Side-chain substitutions in a minibinder against a ubiquitin-like domain

The target was a ubiquitin-like domain-containing protein from Nepetoideae, and the sequence used may represent just one domain of it.

Target sequence: MEGRATTSGKSRLDQPLQHKTVVAIKSQDGDTAYYRVEREKKIGVLLSIYCKGRNIKKSDVTFIHDGVRIQPTKTFIQLGIKDGDEIDAMVHQNGGGYLC

The starting design was a helical minibinder of 74 residues: MSKMEIIRLLIKRLEAVLAKGKAGNYEGFEDDFDRAMLRLQRLADEVGSDEVDKKIFDLEFMYMKIFNLKLAAQ

Backbone model:
């Protein structure tokens, strides 16, 4: 029975998968998208996936977590993003965004 | 087997997982995708191919869409 017992269980005992977390990105229109992410990864890829799905330019959107603008080069760990946390996506209008 | 041959097999496996999820079969969806993607990402880092990296991005995009369809169906 070599190797079959380990595949039939589909156990969650594998510790590398314990670093996955679910993050939500909440759009201004109230729509929410959910993502399973590795906490050690940089957030920039997730933001790119979100922008592609909504057909918007990354430069036209500001992403906010816990009141702070997200830097795309940071990891989820560095940003302190935990399971179930929400990220706000704010689409800029010409002349409507924050300046300085 | 070369690294590129293994990469192509992992891509086919990921595409099969996504196809089952697209058809509404979510059994093992997250775990099967995560395991194959982890292996693919490690090989992609070793190879450094823009083509493979672009394919990984597309696979992750399709995963996100199906994952949200699964949640909406619950």
């Amino acid at each position: 029975m070599e190797g079959r017992a380990t595949t039939s269980g589909k156990s969650r005992l594998d510790q590398p998968l314990q670093h996955k977390t679910v993050v939500a990105i909440k759009s201004q229109d109230g729509d929410t998208a959910y993502y399973r992410v590795e906490r050690e990864k940089k957030i920039g890829v997730l933001l790119s996936i979100y922008c592609k799905g909504r057909n918007i330019k990354k430069s036209d959107v500001t992403f906010i977590h816990d009141g702070v603008r997200i830097q795309p080069t940071k990891t989820f760990i560095q940003l302190g993003i935990k399971d179930g946390d929400e990220i706000d996506a704010m689409v800029h209008q010409n002349g409507g965004g924050y300046l300085c | 087997m070369s690294k590129m041959e293994i990469i192509r097999l992992l891509i086919k496996r990921l595409e099969a997982v996504l196809a089952k999820g697209k058809a509404g079969n979510y059994e093992g969806f997250e775990d099967d995708f995560d395991r194959a993607m982890l292996r693919l990402q490690r090989l992609a880092d070793e190879v450094g191919s823009d083509e493979v990296d672009k394919k990984i991005f597309d696979l992750e995009f399709m995963y996100m869409k199906i994952f949200n369809l699964k949640l909406a169906a619950q």

The site on the target combined a strand surface, including V22 and A33 through R36, with a helix bearing V45, S48, I49, K52 and G53. The binder's third helix laid F57 and F61 against the target helix, M64 against Y35 and I49, and F67, N68 and L71 along the strand. Binder D34 formed salt bridges with target K20 and R36, and binder D58 with K52.

All structures and changes in binding described here were computed, and none was measured in the laboratory. Each variant was made from the best design so far, called the template, and compared with it. Substitutions always refer to the binder.

M64→E gave a predicted loss. The methionine in the third helix had rested against target Y35 and I49, whereas the glutamate variant could not be placed with confidence. A charge is costly to bury against aromatic and aliphatic groups, which may explain the result. M64 was kept.

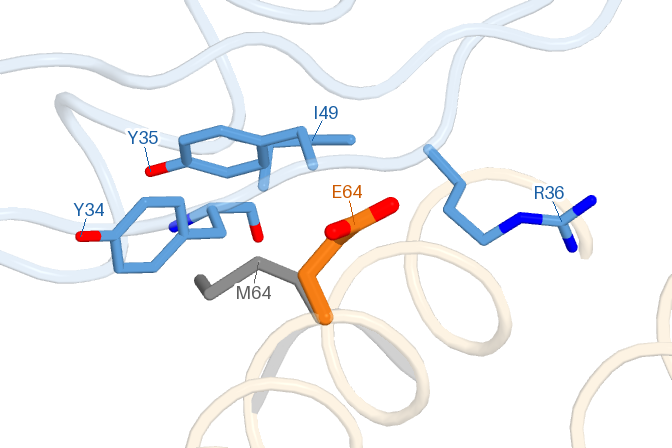
M64→E overlaid on the earlier pose near target Y34, Y35, R36 and I49, with the old side chain gray, the new one orange and target residues blue. The close-ups each come from a single predicted structure, whose polar contacts are dashed; only those that persist from model to model count as bonds in the text.

With Y63→W, also in the third helix, the modelled interface improved greatly. The tyrosine had only grazed target R36, but the tryptophan packed against it, plausibly because a broad indole ring suits arginine's flat, charged end. The pose also shifted, with binder E30 gaining a salt bridge to R36 and F67 losing contact with it, so the benefit may not have been purely local. This variant became the template.

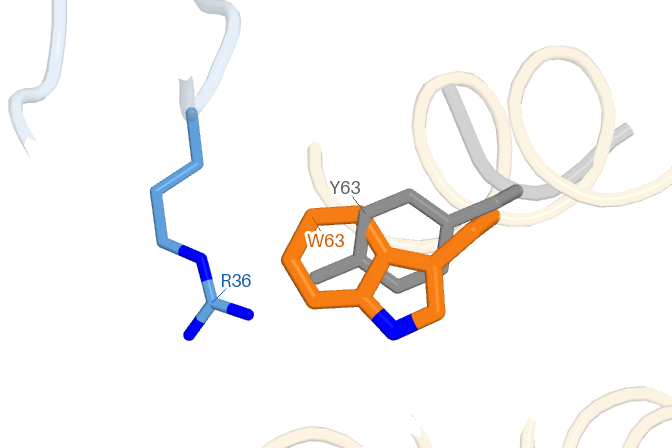
Y63→W beside target R36.

M64→K was predicted to weaken binding severely. In the template, the methionine touched target Y35, R36 and I49; with lysine, no reliable pose emerged. Both charges had now fared poorly here, suggesting that this partly nonpolar spot preferred a neutral side chain. Lysine may also have been repelled by R36.

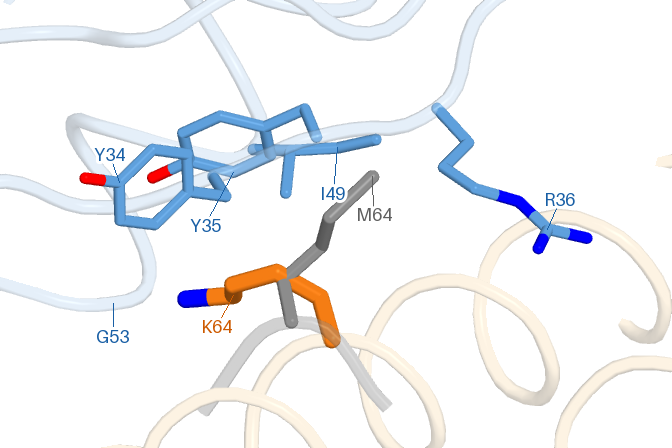
M64→K among target Y34, Y35, R36, I49 and G53.

The pair E30→A and L71→Y ranked far lower. Alanine at position 30, in the second helix, gave up the salt bridge to target R36 and hardly reached that residue. Tyrosine at 71 kept the leucine's contact with target Y34 and added V22. The binder shifted, bringing F67 onto V22, Y35 and R36 while separating F57 from V45 and M64 from R36. The new contacts evidently did not compensate, though neither substitution could be blamed individually.

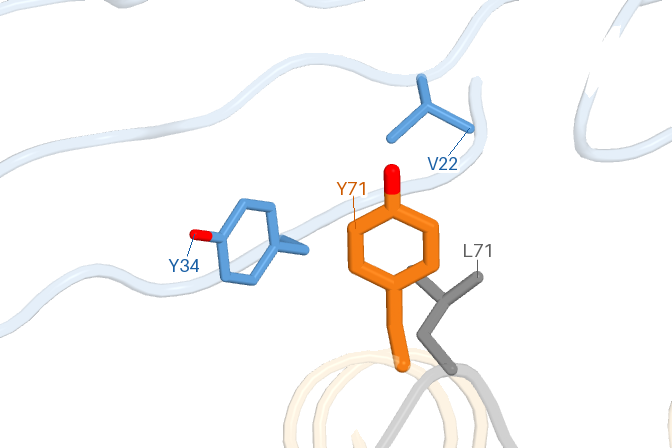
L71→Y near target V22 and Y34, with the old binder overlaid on the new pose.

F61→L brought a large predicted loss. The phenylalanine had covered I49, K52 and G53 on the target helix, and the leucine variant had no dependable pose. Glycine leaves room on a helix surface for a flat ring to settle, with neighbouring side chains flanking it. Leucine is also hydrophobic, so the loss pointed to a need for the ring's size or shape.

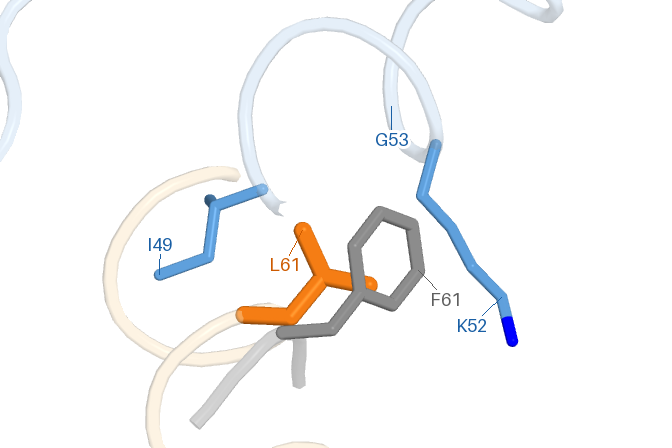
F61→L beside target I49, K52 and G53.

The modelled interface deteriorated sharply when E30→K, D34→G, F57→Y and F67→K were combined. In the template, E30 had paired with target R36, D34 with K20 and R36, F57 had lain on V45, S48 and I49, and F67 on Y34. The variant's placement was uncertain. Removing acids and adding lysines near a basic patch probably hurt, and glycine can destabilize a helix, but the individual effects could not be separated.

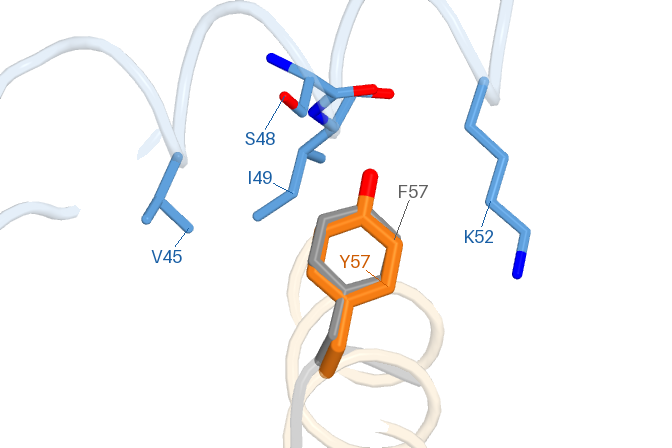
F57→Y overlaid on the earlier pose beside target V45, S48, I49 and K52.

Together, L38→Q and M64→Q produced a large predicted gain. Position 38, in the second helix, made no lasting target contact before or after. Glutamine at 64 preserved the packing on target Y35 and I49 and added a hydrogen bond to the backbone of R36. A long, neutral side chain with an amide tip can cover nonpolar surface while satisfying an exposed backbone group. That made Q64 the likelier contributor, although it was not tested apart from Q38. Both entered the template.

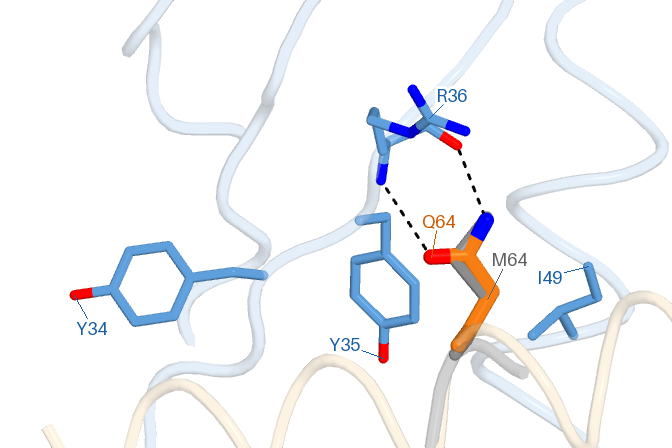
M64→Q among target Y34, Y35, R36 and I49.

A variant carrying E30→Q, F57→W, F61→N and F67→P was predicted to bind far more weakly. It removed the charge that had paired with target R36 and replaced the phenylalanines that had met the target helix and Y34. No convincing pose was found. Losing the F61 ring and placing a proline within the third helix were both plausible causes, so little could be learned about Q30 or W57.

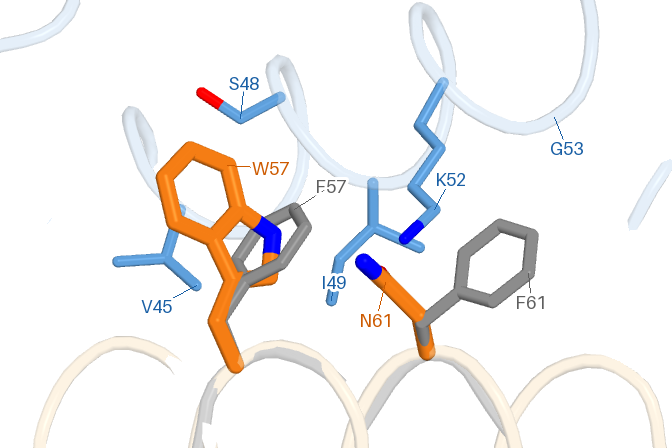
F57→W and F61→N overlaid on the earlier pose near target V45, S48, I49, K52 and G53.

Q64→N was predicted to be highly damaging. Asparagine has the same amide as glutamine but is one methylene shorter. It still touched target Y35, but lost both I49 and the hydrogen bond to the R36 backbone, and the pose moved. Reach therefore seemed to matter as well as polarity, and Q64 stayed.

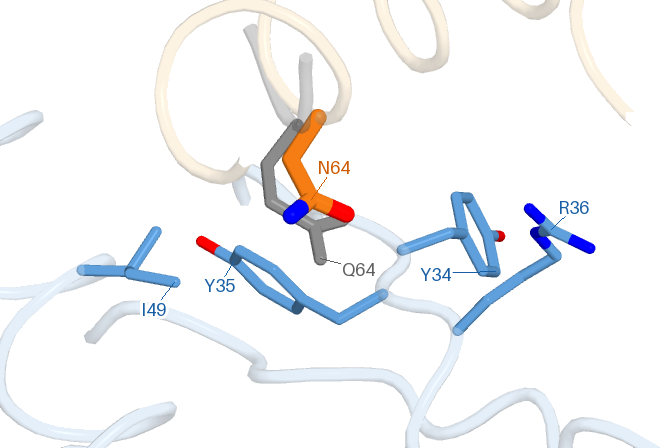
Q64→N among target Y34, Y35, R36 and I49.

The combination of I6→E, L9→M, E30→D and W63→Y ranked higher. Positions 6 and 9, in the first helix, had no persistent contact with the target in either design. Aspartate at 30 stayed against target R36 but lacked the glutamate's salt bridge. The restored tyrosine at 63 now both packed on R36 and hydrogen-bonded to it, while binder N68 lost contact with target A33. The new hydrogen bond may have helped, but tryptophan had beaten tyrosine in an earlier background, and no single substitution could be credited. All four were carried forward.

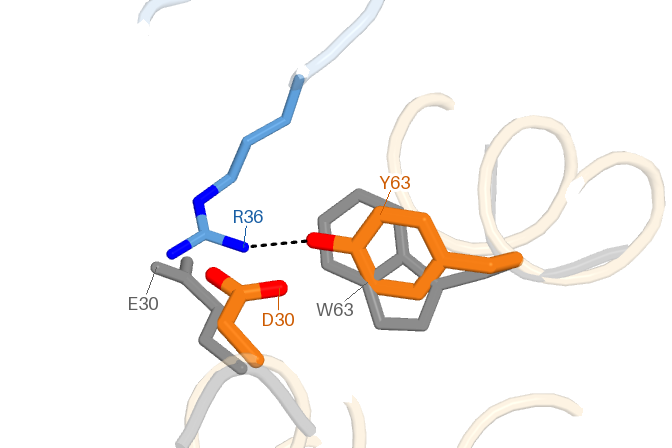
E30→D and W63→Y around target R36.

D30→N was predicted to be tolerated, with essentially no change in rank. Both side chains lay against target R36, suggesting that a negative charge at position 30 was dispensable in this template. D30 was retained.

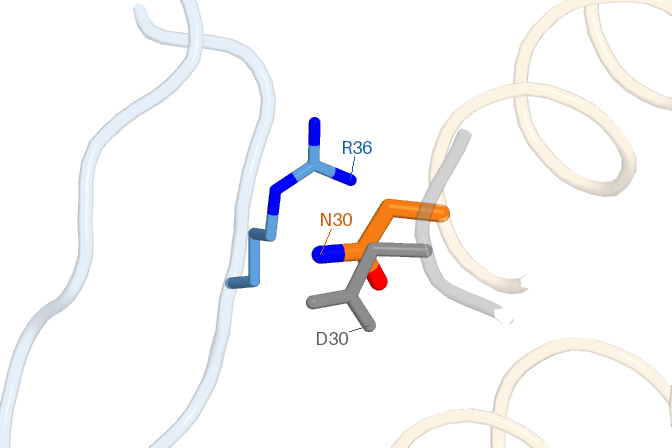
D30→N beside target R36.

A steep predicted loss followed D31→I with F61→D. Position 31, in the second helix, had no stable target contact with either side chain. Aspartate at 61 still touched target I49 and K52 and even formed a salt bridge with K52, but it no longer covered G53. An exposed ion pair was probably a poor exchange for the aromatic ring, although an indirect effect of I31 could not be excluded.

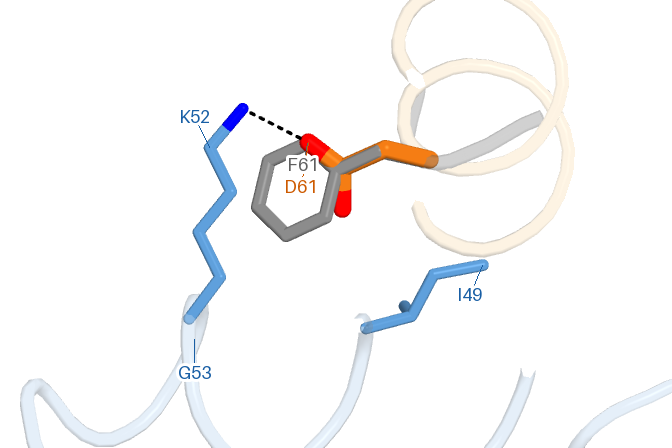
F61→D beside target I49, K52 and G53.

Q41→D left the modelled interface about as good as before. The binder's glutamine, in the second helix, had only brushed target E38 and K41. Aspartate formed a salt bridge with the lysine but also came close to the like-charged E38, so attraction and repulsion may have cancelled. The template kept Q41.

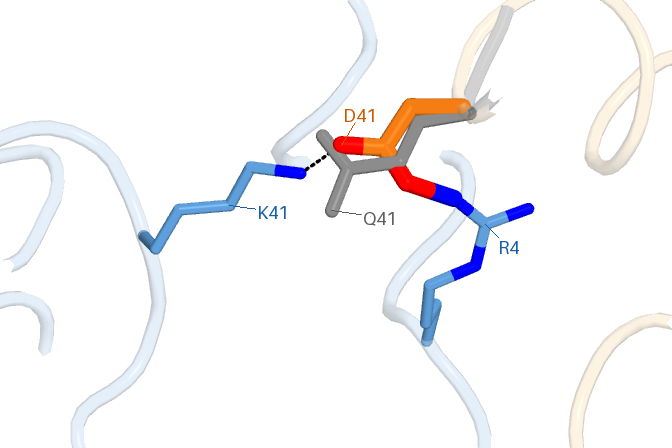
Q41→D near target R4 and K41, with the old binder overlaid on the new pose.

Introducing Q41→Y, F61→D, Q64→K and F67→Y at once was predicted to weaken binding greatly. Binder Q41 had been marginal, but F61 had covered the target helix, Q64 had bonded to the R36 backbone, and F67 in this template had contacted V22, Y34, Y35 and R36. The variant could not be positioned reliably. Aspartate at 61 and lysine at 64 had both appeared in earlier losses, making them likelier causes than the tyrosines.

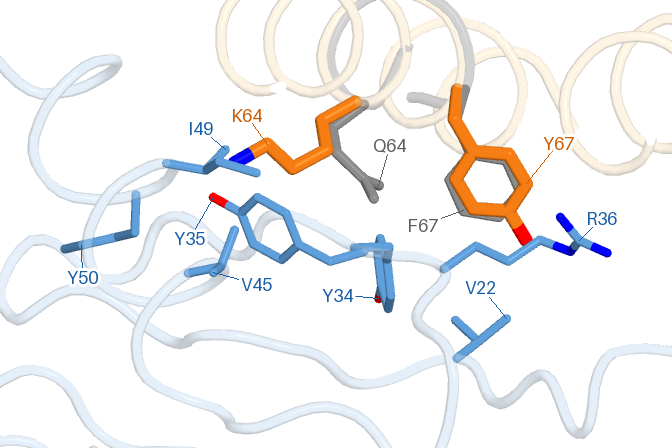
Q64→K and F67→Y overlaid on the earlier pose near target V22, Y34, Y35, R36 and I49.

F61→I paired with F67→Y also ranked much lower. Isoleucine kept target I49 and K52 but missed G53, while tyrosine kept Y34 and R36 but lost V22 and Y35. Binder D58 also lost its salt bridge to K52, and Q64 its contact with I49. A branched side chain at 61 again seemed a poor replacement for a flat ring, and the added hydroxyl at 67 may have fitted badly, though their shares in the loss were unresolved.

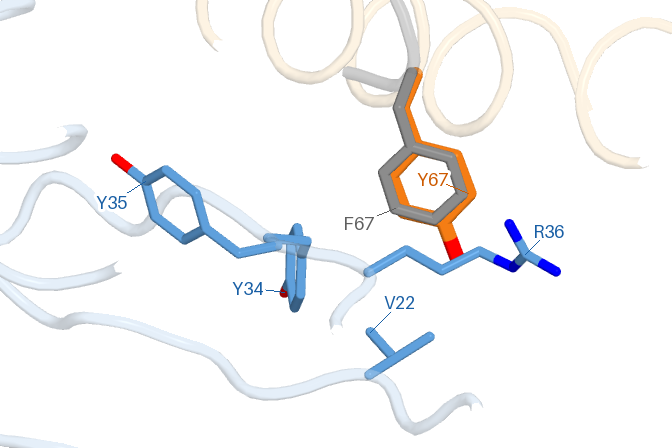
F67→Y among target V22, Y34, Y35 and R36.

Repeated in the current template, Q64→N gave a predicted loss, less severe than before. The shorter side chain again held only target Y35, without I49 or the bond to the R36 backbone. Binder F61 also came away from I49, and F67 from V22, suggesting that glutamine helped seat its neighbours.

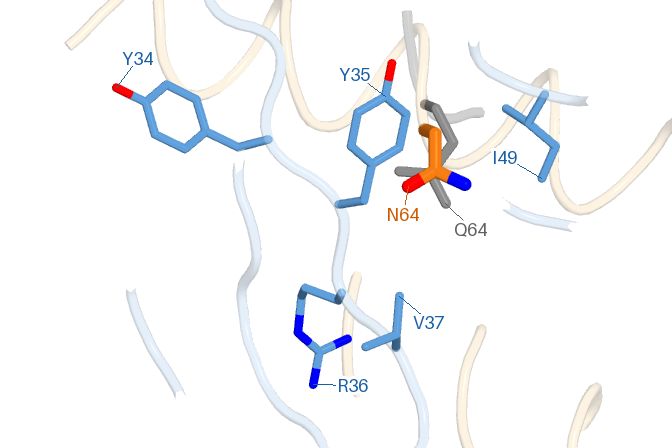
Q64→N among target Y34, Y35, R36, V37 and I49.

The best design overall was the template that combined I6→E, L9→M, E30→D, L38→Q and M64→Q, with position 63 back at its original tyrosine. It ranked far above the starting design, and its predicted interface was confident.

Final sequence: MSKMEEIRMLIKRLEAVLAKGKAGNYEGFDDDFDRAMQRLQRLADEVGSDEVDKKIFDLEFMYQKIFNLKLAAQ

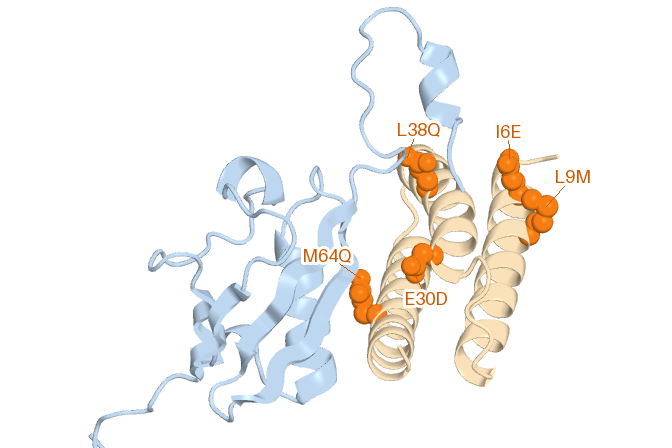
The final complex, with the target pale blue, the binder pale orange and side chains that differ from the start shown as orange spheres.

For this target, the predictions favored a binder helix spanning both the target's helix and its strand. The clearest preferences were phenylalanine at binder position 61, covering target I49, K52 and G53, and a long, neutral side chain at 64, with glutamine reaching Y35, I49 and the R36 backbone. Target R36 was well served by an aromatic residue at 63, either tryptophan or tyrosine depending on the background. The best model also used binder F57 on the target helix, F67, N68 and L71 along the strand, and the acids D34 and D58 against the target's basic residues, although none of these was tested alone.

The predictions disfavored either charge at 64, shortening that glutamine, and replacing the ring at 61 with a smaller side chain. Removing the charge of binder D30 or adding a salt bridge from position 41 made little computed difference, so a close fit at 61 and 64 appeared to matter more than extra ion pairs at the edge of the site.